The starting design was an antibody Fv modelled against a DUF4352 domain-containing protein from Aliidongia, where it sat across several strands and their adjoining loops. All structures and changes in binding described here were predicted, and none was measured.

Target sequence: MAPLALILAAGSTIAGCSWFKGDYADAKCPVVAIPDDLAHVSHFQGQGTDFANLAVSARLSDLKGGCTFDKDGVTVDMTVSLVAQAGPAMTDRNADFAYFVAILDPNGAILAKKVFPAPIDFPTGQQRRGSVESITQRIPLADFHKAGNYRVEVGFQLSQEELNYNRGGH

Starting design: VH: EVQLQQSGPELVRPGASMKISCKASGYTFTDYDTNWVKQSHGKNLEWIGLISDYTAKASYNQKFKGKATLTVDKSSSTAYMELLSLTSEDSAVYYCARSNMEYPDSSVMDYWGQGTTLTVSS VL: QAVVTQESALTTSPGETVTLTCRSSTGAITTGNYLNWVQEKPDHLFTGLIGGTSNRVPGVPARFSGSLIGDKAALTITGAQTEDEAIYFCALLLDALWVFGGGTKLTVL

This is the structural model for those sequences.
Amino acid sequence: MAPLALILAAGSTIAGCSWFKGDYADAKCPVVAIPDDLAHVSHFQGQGTDFANLAVSARLSDLKGGCTFDKDGVTVDMTVSLVAQAGPAMTDRNADFAYFVAILDPNGAILAKKVFPAPIDFPTGQQRRGSVESITQRIPLADFHKAGNYRVEVGFQLSQEELNYNRGGH
Amino acid sequence: EVQLQQSGPELVRPGASMKISCKASGYTFTDYDTNWVKQSHGKNLEWIGLISDYTAKASYNQKFKGKATLTVDKSSSTAYMELLSLTSEDSAVYYCARSNMEYPDSSVMDYWGQGTTLTVSS
Amino acid sequence: QAVVTQESALTTSPGETVTLTCRSSTGAITTGNYLNWVQEKPDHLFTGLIGGTSNRVPGVPARFSGSLIGDKAALTITGAQTEDEAIYFCALLLDALWVFGGGTKLTVL
């Protein structure tokens, strides 16, 4: 059959991938991002925000992902790196962080949001701890051509005080 | 205590516009979203839309685009919904409800206003 | 377009366990639909019970639990009480919209 000859011509998955995306060929993944002012957090002990009072800090980075489509929506699969650093004022070696994953519509309104706990334990003698967080985010959409107009944001769930600190010179 | 206090019942003529207020207390208004919901026949609920109380960005159910406009006044912790070009089909009870965005109850409509009855008379 | 279906009415007795269901016309309900359960008591008194499929709102009695069962969402009341007589709505994010079910009237006799 002509199919066998055509399959062998390139030995490439590129033509197959494009072809087998047929129902969703023009689909674009939602934009994924970590907003800059939500990409880090600092916890302090005692009075003030001097470095000597820093108990622990953390950062989200290296957001990676892809998406898949079906008749009822798009699924975004992501990973993000969370790295925590012990500060000079650390007394509790169990640090509690939380991050969110939010769906934003084309106007930037948050349609839905989920908060995930991210506890970090620092064994004795360790000052840096990391985890890779796996996130699957479903966006129910009847028209897959609209998927690229939606955003998925990942960031630390911050108190107003923590957010103000980030914005005030960080 | 968390409370959403809505403006009182309204009787309006067809073709008019009206605005419902939803005054929030007992929580930091700008940390949440405010949803608006229509209850028809004392029974059926339809989501009208939501507004992010911090950014004032709104998302609408397509059915209510052109009918409803959502706004917020952050200084008074008040959300508003304006309904335009009223007809008898707009007669219903309207609610505001906050979306809890705090861990662990993300994206839950936990507290609702008492409702505002709108009657559109001919 | 998308329809969310619930039982129109259920009857139970004090102390019994009752399960209310919520089904989407678009397919199986997942955590990506951000399931809510909301209670309406007389005089338009609405309160949220469950968000994020199974997360109980603070202050909601422990007898209320949410889950996914097969393709449906479920609200289970373990040891129903007379004050649980109410209308219960589920809400789902479907087609980038929040969609409410028709509500289940629960009678406790």
């Amino acid at each position: 059959m002509a199919p066998l000859a055509l399959i062998l011509a390139a030995g490439s998955t590129i033509a197959g991938c494009s072809w087998f995306k047929g129902d969703y060929a023009d689909a674009k993944c939602p934009v994924v991002a970590i907003p800059d002012d939500l990409a880090h957090v600092s916890h302090f002990q005692g009075q003030g925000t001097d470095f000597a009072n820093l108990a622990v800090s953390a950062r989200l980075s290296d957001l990676k992902g892809g998406c898949t489509f079906d008749k009822d929506g798009v699924t975004v699969d992501m990973t993000v790196s969370l790295v925590a650093q012990a500060g000079p004022a650390m007394t509790d070696r169990n640090a509690d962080f939380a991050y969110f994953v939010a769906i934003l519509d084309p106007n930037g309104a948050i349609l839905a949001k989920k908060v995930f706990p991210a506890p970090i334990d620092f064994p004795t003698g360790q000052q840096r701890r990391g985890s890779v967080e796996s996130i699957t985010q479903r966006i129910p959409l009847a028209d897959f051509h609209k998927a690229g107009n939606y955003r998925v944001e990942v960031g630390f769930q911050l108190s107003q005080e923590e957010l103000n600190y980030n914005r005030g010179g960080h | 205590e968390v409370q959403l206090q809505q403006s009182g019942p309204e009787l309006v003529r067809p073709g008019a516009s009206m605005k419902i207020s939803c005054k929030a207390s007992g929580y930091t208004f700008t940390d949440y979203d405010t949803n608006w919901v229509k209850q028809s026949h004392g029974k059926n609920l339809e989501w009208i839309g939501l507004i992010s109380d911090y950014t004032a960005k709104a998302s609408y159910n397509q059915k209510f685009k052109g009918k409803a406009t959502l706004t917020v006044d952050k200084s008074s912790s008040t959300a508003y919904m304006e309904l335009l070009s009223l007809t008898s089909e707009d007669s219903a009870v309207y609610y505001c409800a906050r979306s809890n965005m705090e861990y662990p109850d993300s994206s839950v409509m936990d507290y609702w206003g008492q409702g505002t009855t709108l009657t559109v008379s001919s | 377009q998308a329809v969310v279906t619930q039982e129109s009415a259920l009857t139970t007795s004090p102390g019994e366990t009752v399960t209310l269901t919520c089904r989407s016309s678009t397919g199986a309900i997942t955590t990506g639909n951000y399931l809510n359960w909301v209670q309406e008591k007389p005089d338009h008194l609405f309160t949220g019970l469950i968000g994020g499929t199974s997360n109980r709102v603070p202050g909601v009695p422990a007898r209320f639990s949410g889950s996914l069962i097969g393709d449906k969402a479920a609200l289970t009341i373990t040891g129903a009480q007379t004050e649980d007589e109410a209308i219960y709505f589920c809400a789902l994010l479907l087609d980038a919209l929040w969609v409410f079910g028709g509500g289940t009237k629960l009678t406790v006799l």

Numbering is sequential along each chain and follows no antibody scheme. Binder residues are marked VH or VL, and all others belong to the target.

VH Ser52, VL Trp98 and VH Ser107 hydrogen-bonded to the target backbone at Ile110, Leu111 and Lys113, respectively. Nearby, VH Lys57 lay against Gly108 and Ala109, and VH Ser59 bonded to Asp105. VL Tyr34 rested on Ile103 and Ala112 and bonded to Gln137, while CDR-L3 met the loop around Pro140.

The first variant carried VL Thr31Arg in CDR-L1, and its predicted effect was strongly negative. The threonine had only grazed target Lys114, and with arginine the complex could not be modelled with confidence. A long, positive side chain beside a lysine may have caused crowding or repulsion, but there was no reliable structure to confirm this. The starting design remained the running best.

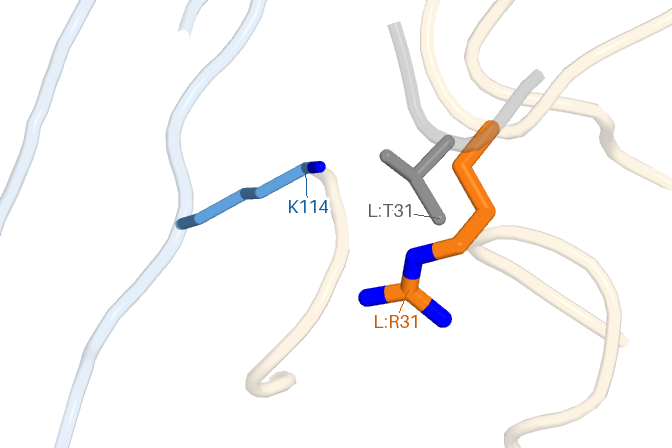
VL Thr31Arg is shown beside target Lys114, with the old side chain in gray, the new one in orange and the target in blue. The close-ups each come from a single predicted structure, whose polar contacts are dashed; the text counts only contacts that most of the models share.

VL Asn33His, in the same loop, had a positive predicted effect and became the running best. The asparagine had made only marginal contact with target Pro140, whereas the histidine lay against Arg138 and bonded through its backbone to Lys114. Its ring probably offered the arginine a broader surface. Contacts also shifted elsewhere: VH Leu50 met Leu111 and VL Thr26 met Pro140, while VL Leu93 and VL Ala96 lost their hold on Pro140 and VH Ala58 lost its bond to Asn107.

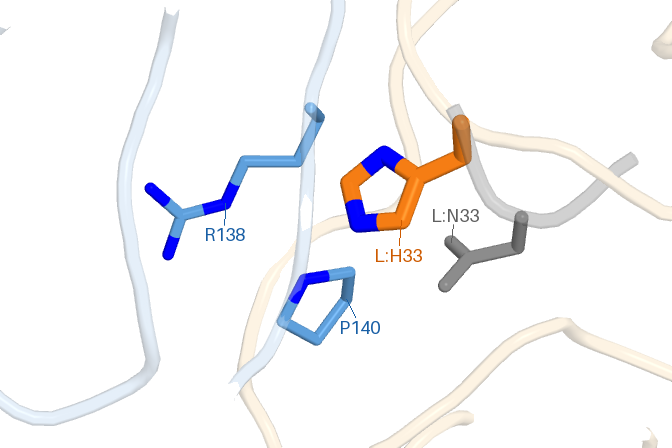
VL Asn33His is shown with target Arg138 and Pro140.

On that background, the predicted effect of VL Leu94Ala in CDR-L3 was positive, and the mutation was carried forward. Both side chains rested on target Pro140. With alanine, VL His33 also reached that proline and the VL Ala96 backbone bonded to Tyr150, although packing was lost between VH Leu50 and Leu111 and between VL Asp95 and Ala142. The smaller residue may have let the VL loops settle more closely around the proline.

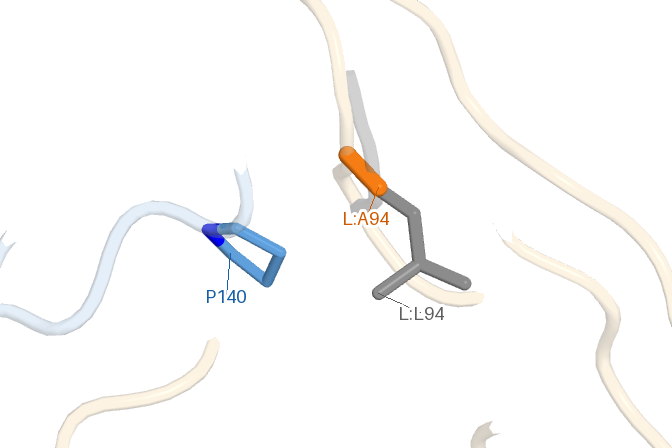
VL Leu94Ala is shown next to target Pro140.

VH Leu50Ile in CDR-H2 was predicted to be neutral and was not kept. Leucine had brushed target Ala109, Ile110 and Leu111, and isoleucine brushed only Ile110 and Leu111, while VH Lys57 gained contact with Ala109. Moving the branch point left a similar hydrophobic group in a similarly loose fit.

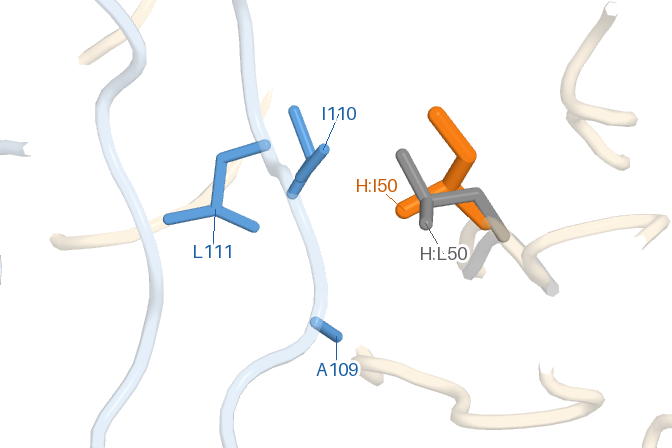
VH Leu50Ile is shown with target Ala109, Ile110 and Leu111.

With VH Asp33Val in CDR-H1, the predicted effect was positive, giving a new running best. Neither residue did more than skim target Ile110, so the direct contact explained little. Around it, however, VH Leu50 settled onto Ile110 and Leu111, and VH Ser52 regained the bond to the Ile110 backbone seen at the start, while VL Thr26 lost a contact with Asp72. Removing a charge beside this hydrophobic patch plausibly made it easier to bury.

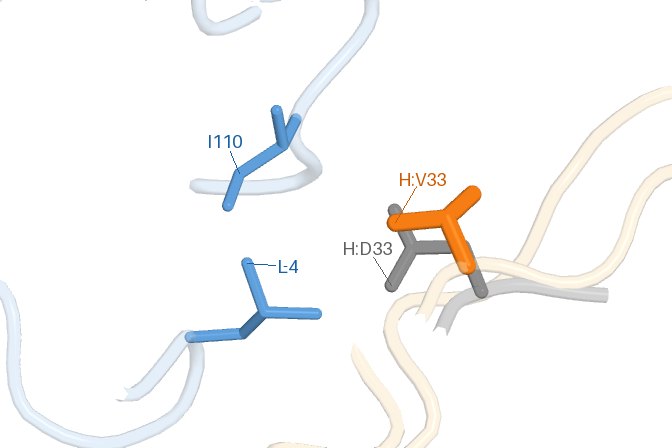
VH Asp33Val is shown with target Leu4 and Ile110.

VH Lys57Trp in CDR-H2 made no appreciable difference to predicted binding, so lysine stayed. Tryptophan covered target Gly108 and Ala109 just as lysine had. These small loop residues apparently offered a large ring nothing extra to grip.

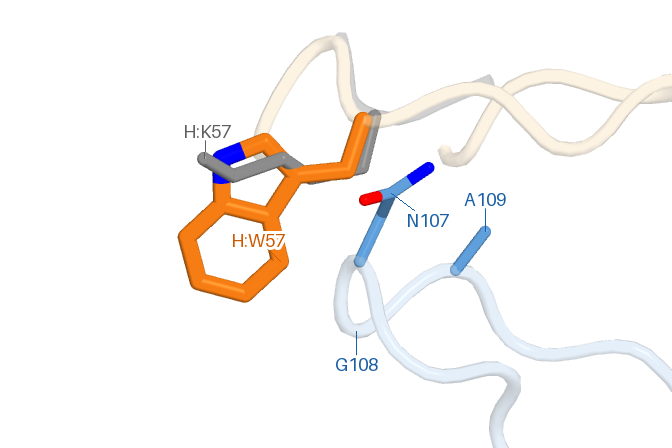
VH Lys57Trp is shown beside target Asn107, Gly108 and Ala109.

In CDR-H3, VH Pro104Met had a neutral predicted effect and was set aside. Proline had made no lasting contact, whereas methionine reached target Ala98 and Val115. Among other shifts, VH Ser107 moved from Ala112 to Lys113 and VL Trp98 met Ala112. The added packing may have been offset by the loss of proline's rigidity.

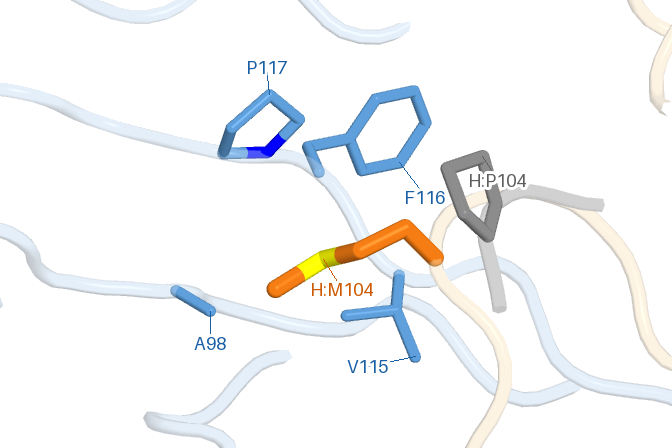
VH Pro104Met is shown with target Ala98, Val115, Phe116 and Pro117.

The predicted effect of VH Leu50Lys in CDR-H2 was strongly negative, and the running best was unchanged. Leucine had nestled against target Ile110 and Leu111. Lysine still touched Leu111 and hydrogen-bonded to the backbone of both residues, but VH Ser52 lost its bond to Ile110 and VH Lys57 came away from Gly108 and Ala109. Burying a charge here probably cost more than the new bonds returned and disturbed the rest of the loop. Extra CDR-L3 contacts with Leu111 and Ala142 did not compensate.

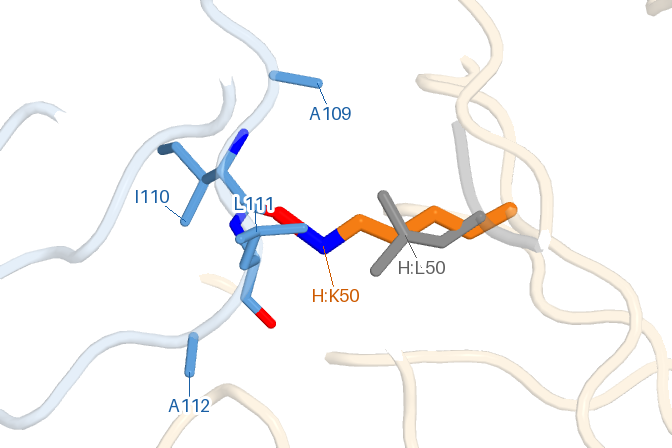
VH Leu50Lys is shown with target Ala109, Ile110, Leu111 and Ala112.

At the same position, VH Leu50Val was neutral in the prediction, and leucine was retained. The shorter valine scarcely reached target Ile110 and Leu111, but VH Val33 closed onto Ile110, perhaps making up the difference. Taken with the isoleucine and lysine variants, this suggested that nonpolar character mattered more here than exact shape.

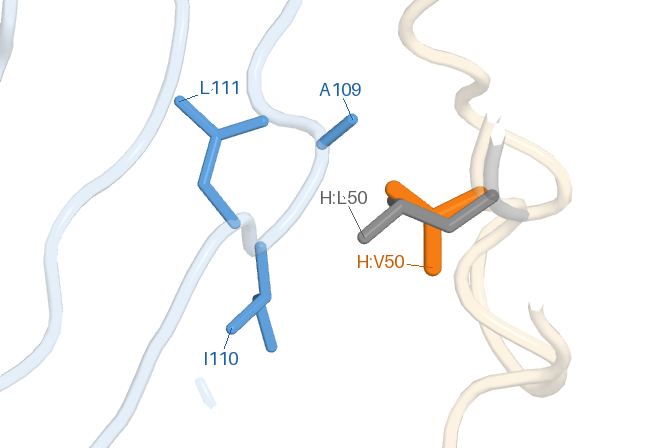
VH Leu50Val is shown beside target Ala109, Ile110 and Leu111.

VH Glu102Asp in CDR-H3 left predicted binding about where it was and was not adopted. Both acids made only glancing contact with target Val115 and Gln157, so shortening the side chain preserved the charge and gave up little.

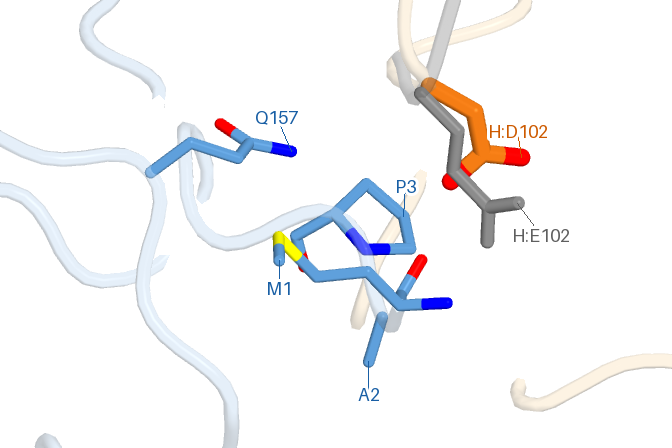
VH Glu102Asp is shown with target Met1, Ala2, Pro3 and Gln157.

For VH Asp105Ser, further along that loop, the predicted effect was neutral, and aspartate stayed. The aspartate had leaned on target Lys114, whereas serine formed a backbone-to-backbone hydrogen bond with Val115, and VH Ser107 shifted from Ala112 to Lys113. This looked like an even exchange of interactions.

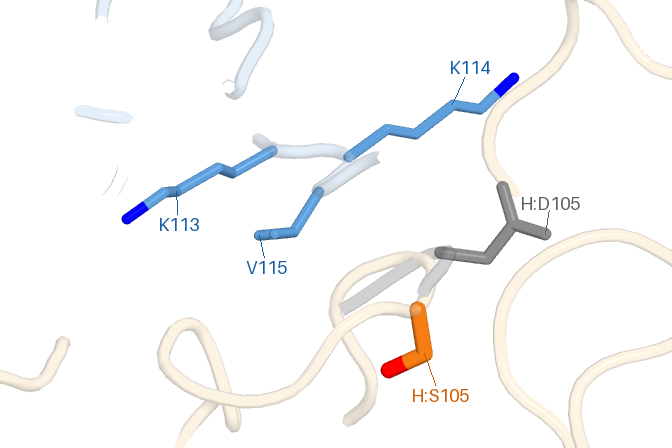
VH Asp105Ser is shown with target Lys113, Lys114 and Val115.

VH Ser52Thr in CDR-H2 had no clear predicted effect and was not carried forward. Threonine preserved the hydrogen bond to the backbone of target Ile110 and added packing against that residue, while the VH Ala58 backbone bonded to Asn107 again. The hydroxyl common to both side chains probably did the useful work.

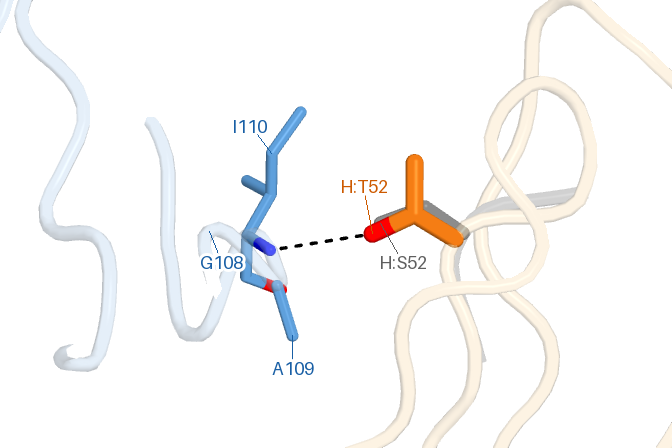
VH Ser52Thr is shown beside target Gly108, Ala109 and Ile110.

The variant with VL Tyr34His in CDR-L1 was predicted to be about level with the running best, which kept its tyrosine. That ring had spread over target Ile103, Ala112, Lys113, Lys114 and Gln137. Histidine retained only the packing on Ala112 and Lys114 and the hydrogen bond to Gln137, suggesting that a smaller polar ring could supply what mattered.

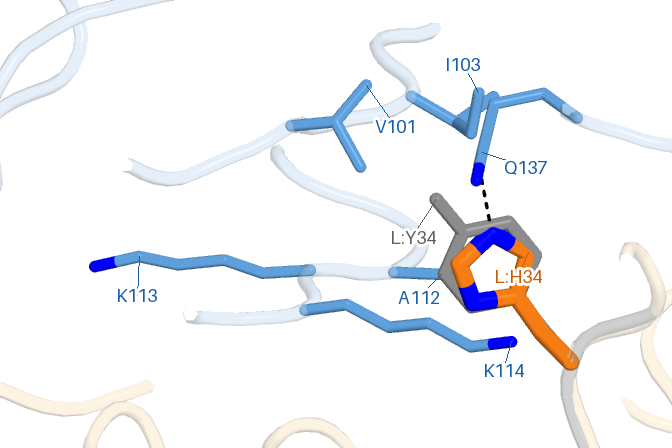
VL Tyr34His is shown with target Val101, Ile103, Ala112, Lys113, Lys114 and Gln137.

VH Asp31Asn in CDR-H1 had a neutral predicted effect and was left out. Neither residue engaged the target consistently, which may be why removing this charge did not matter.

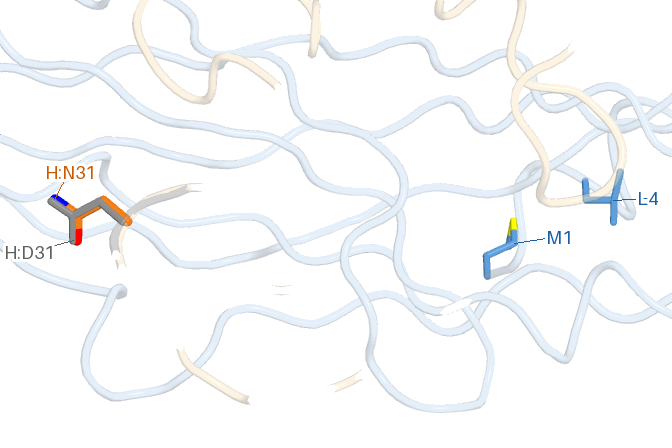
VH Asp31Asn is shown with target Met1 and Leu4.

With VH Tyr103Gln in CDR-H3, predicted binding was essentially unchanged, and tyrosine remained. In this background the ring only brushed target Val115, as did glutamine. A new backbone bond between VH Asp105 and target Val115 brought no evident benefit.

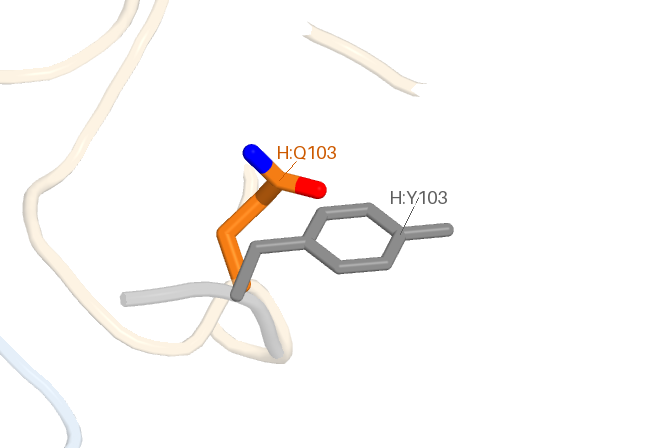
VH Tyr103Gln is shown with no target residue close enough to be drawn.

VH Tyr32Met in CDR-H1 was predicted to be neutral and was not kept. Neither side chain held a stable contact with the target, and a new contact between VH Met101 and target Ile110 made no apparent difference.

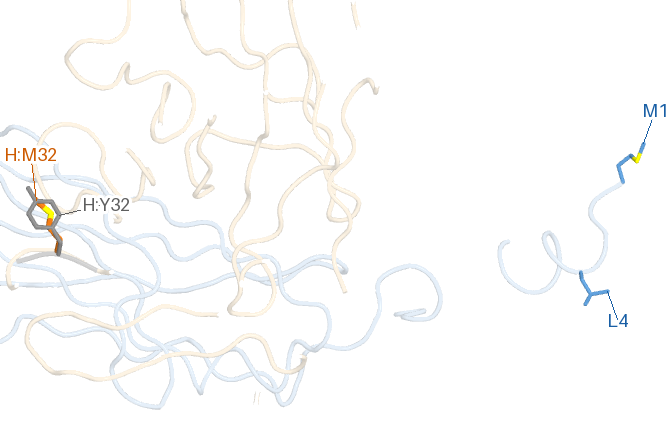
VH Tyr32Met is shown with target Met1 and Leu4.

The best design overall combined VL Asn33His, VL Leu94Ala and VH Asp33Val. Their joint predicted effect relative to the start was strongly positive, and the interface was modelled with confidence.

Final design: VH: EVQLQQSGPELVRPGASMKISCKASGYTFTDYVTNWVKQSHGKNLEWIGLISDYTAKASYNQKFKGKATLTVDKSSSTAYMELLSLTSEDSAVYYCARSNMEYPDSSVMDYWGQGTTLTVSS VL: QAVVTQESALTTSPGETVTLTCRSSTGAITTGHYLNWVQEKPDHLFTGLIGGTSNRVPGVPARFSGSLIGDKAALTITGAQTEDEAIYFCALLADALWVFGGGTKLTVL

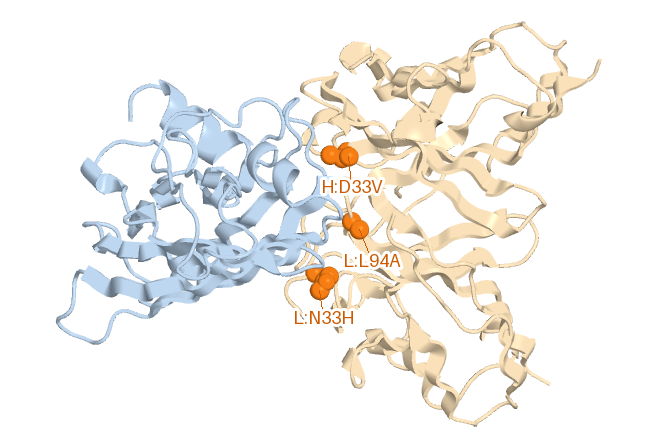
The whole final complex is shown with the target in pale blue, the binder in pale orange and the side chains that differ from the start as orange spheres.

The predictions favored a binder that hydrogen-bonded to the target backbone from Ile110 to Lys113, through VH Ser52, VL Trp98 and VH Ser107, and gave Ile110 and Leu111 nonpolar neighbors. That meant valine over aspartate at VH 33, an aliphatic residue such as leucine, isoleucine or valine at VH 50, and a small hydroxyl side chain at VH 52. In VL, they favored histidine at position 33 against target Arg138 and Pro140, a small residue at position 94 beside that proline, and a polar ring at position 34 able to bond to Gln137. VL Asp95 and VL Ala96 extended the interface to Ala142 and Tyr150, although alternatives there were not tried.

The substitutions tried at VH 31, 32, 57 and 102 to 105 were tolerated without predicted gain, even when they added contacts. What the predictions argued against was a long, positively charged side chain at either VH 50, facing the hydrophobic patch, or VL 31, beside target Lys114.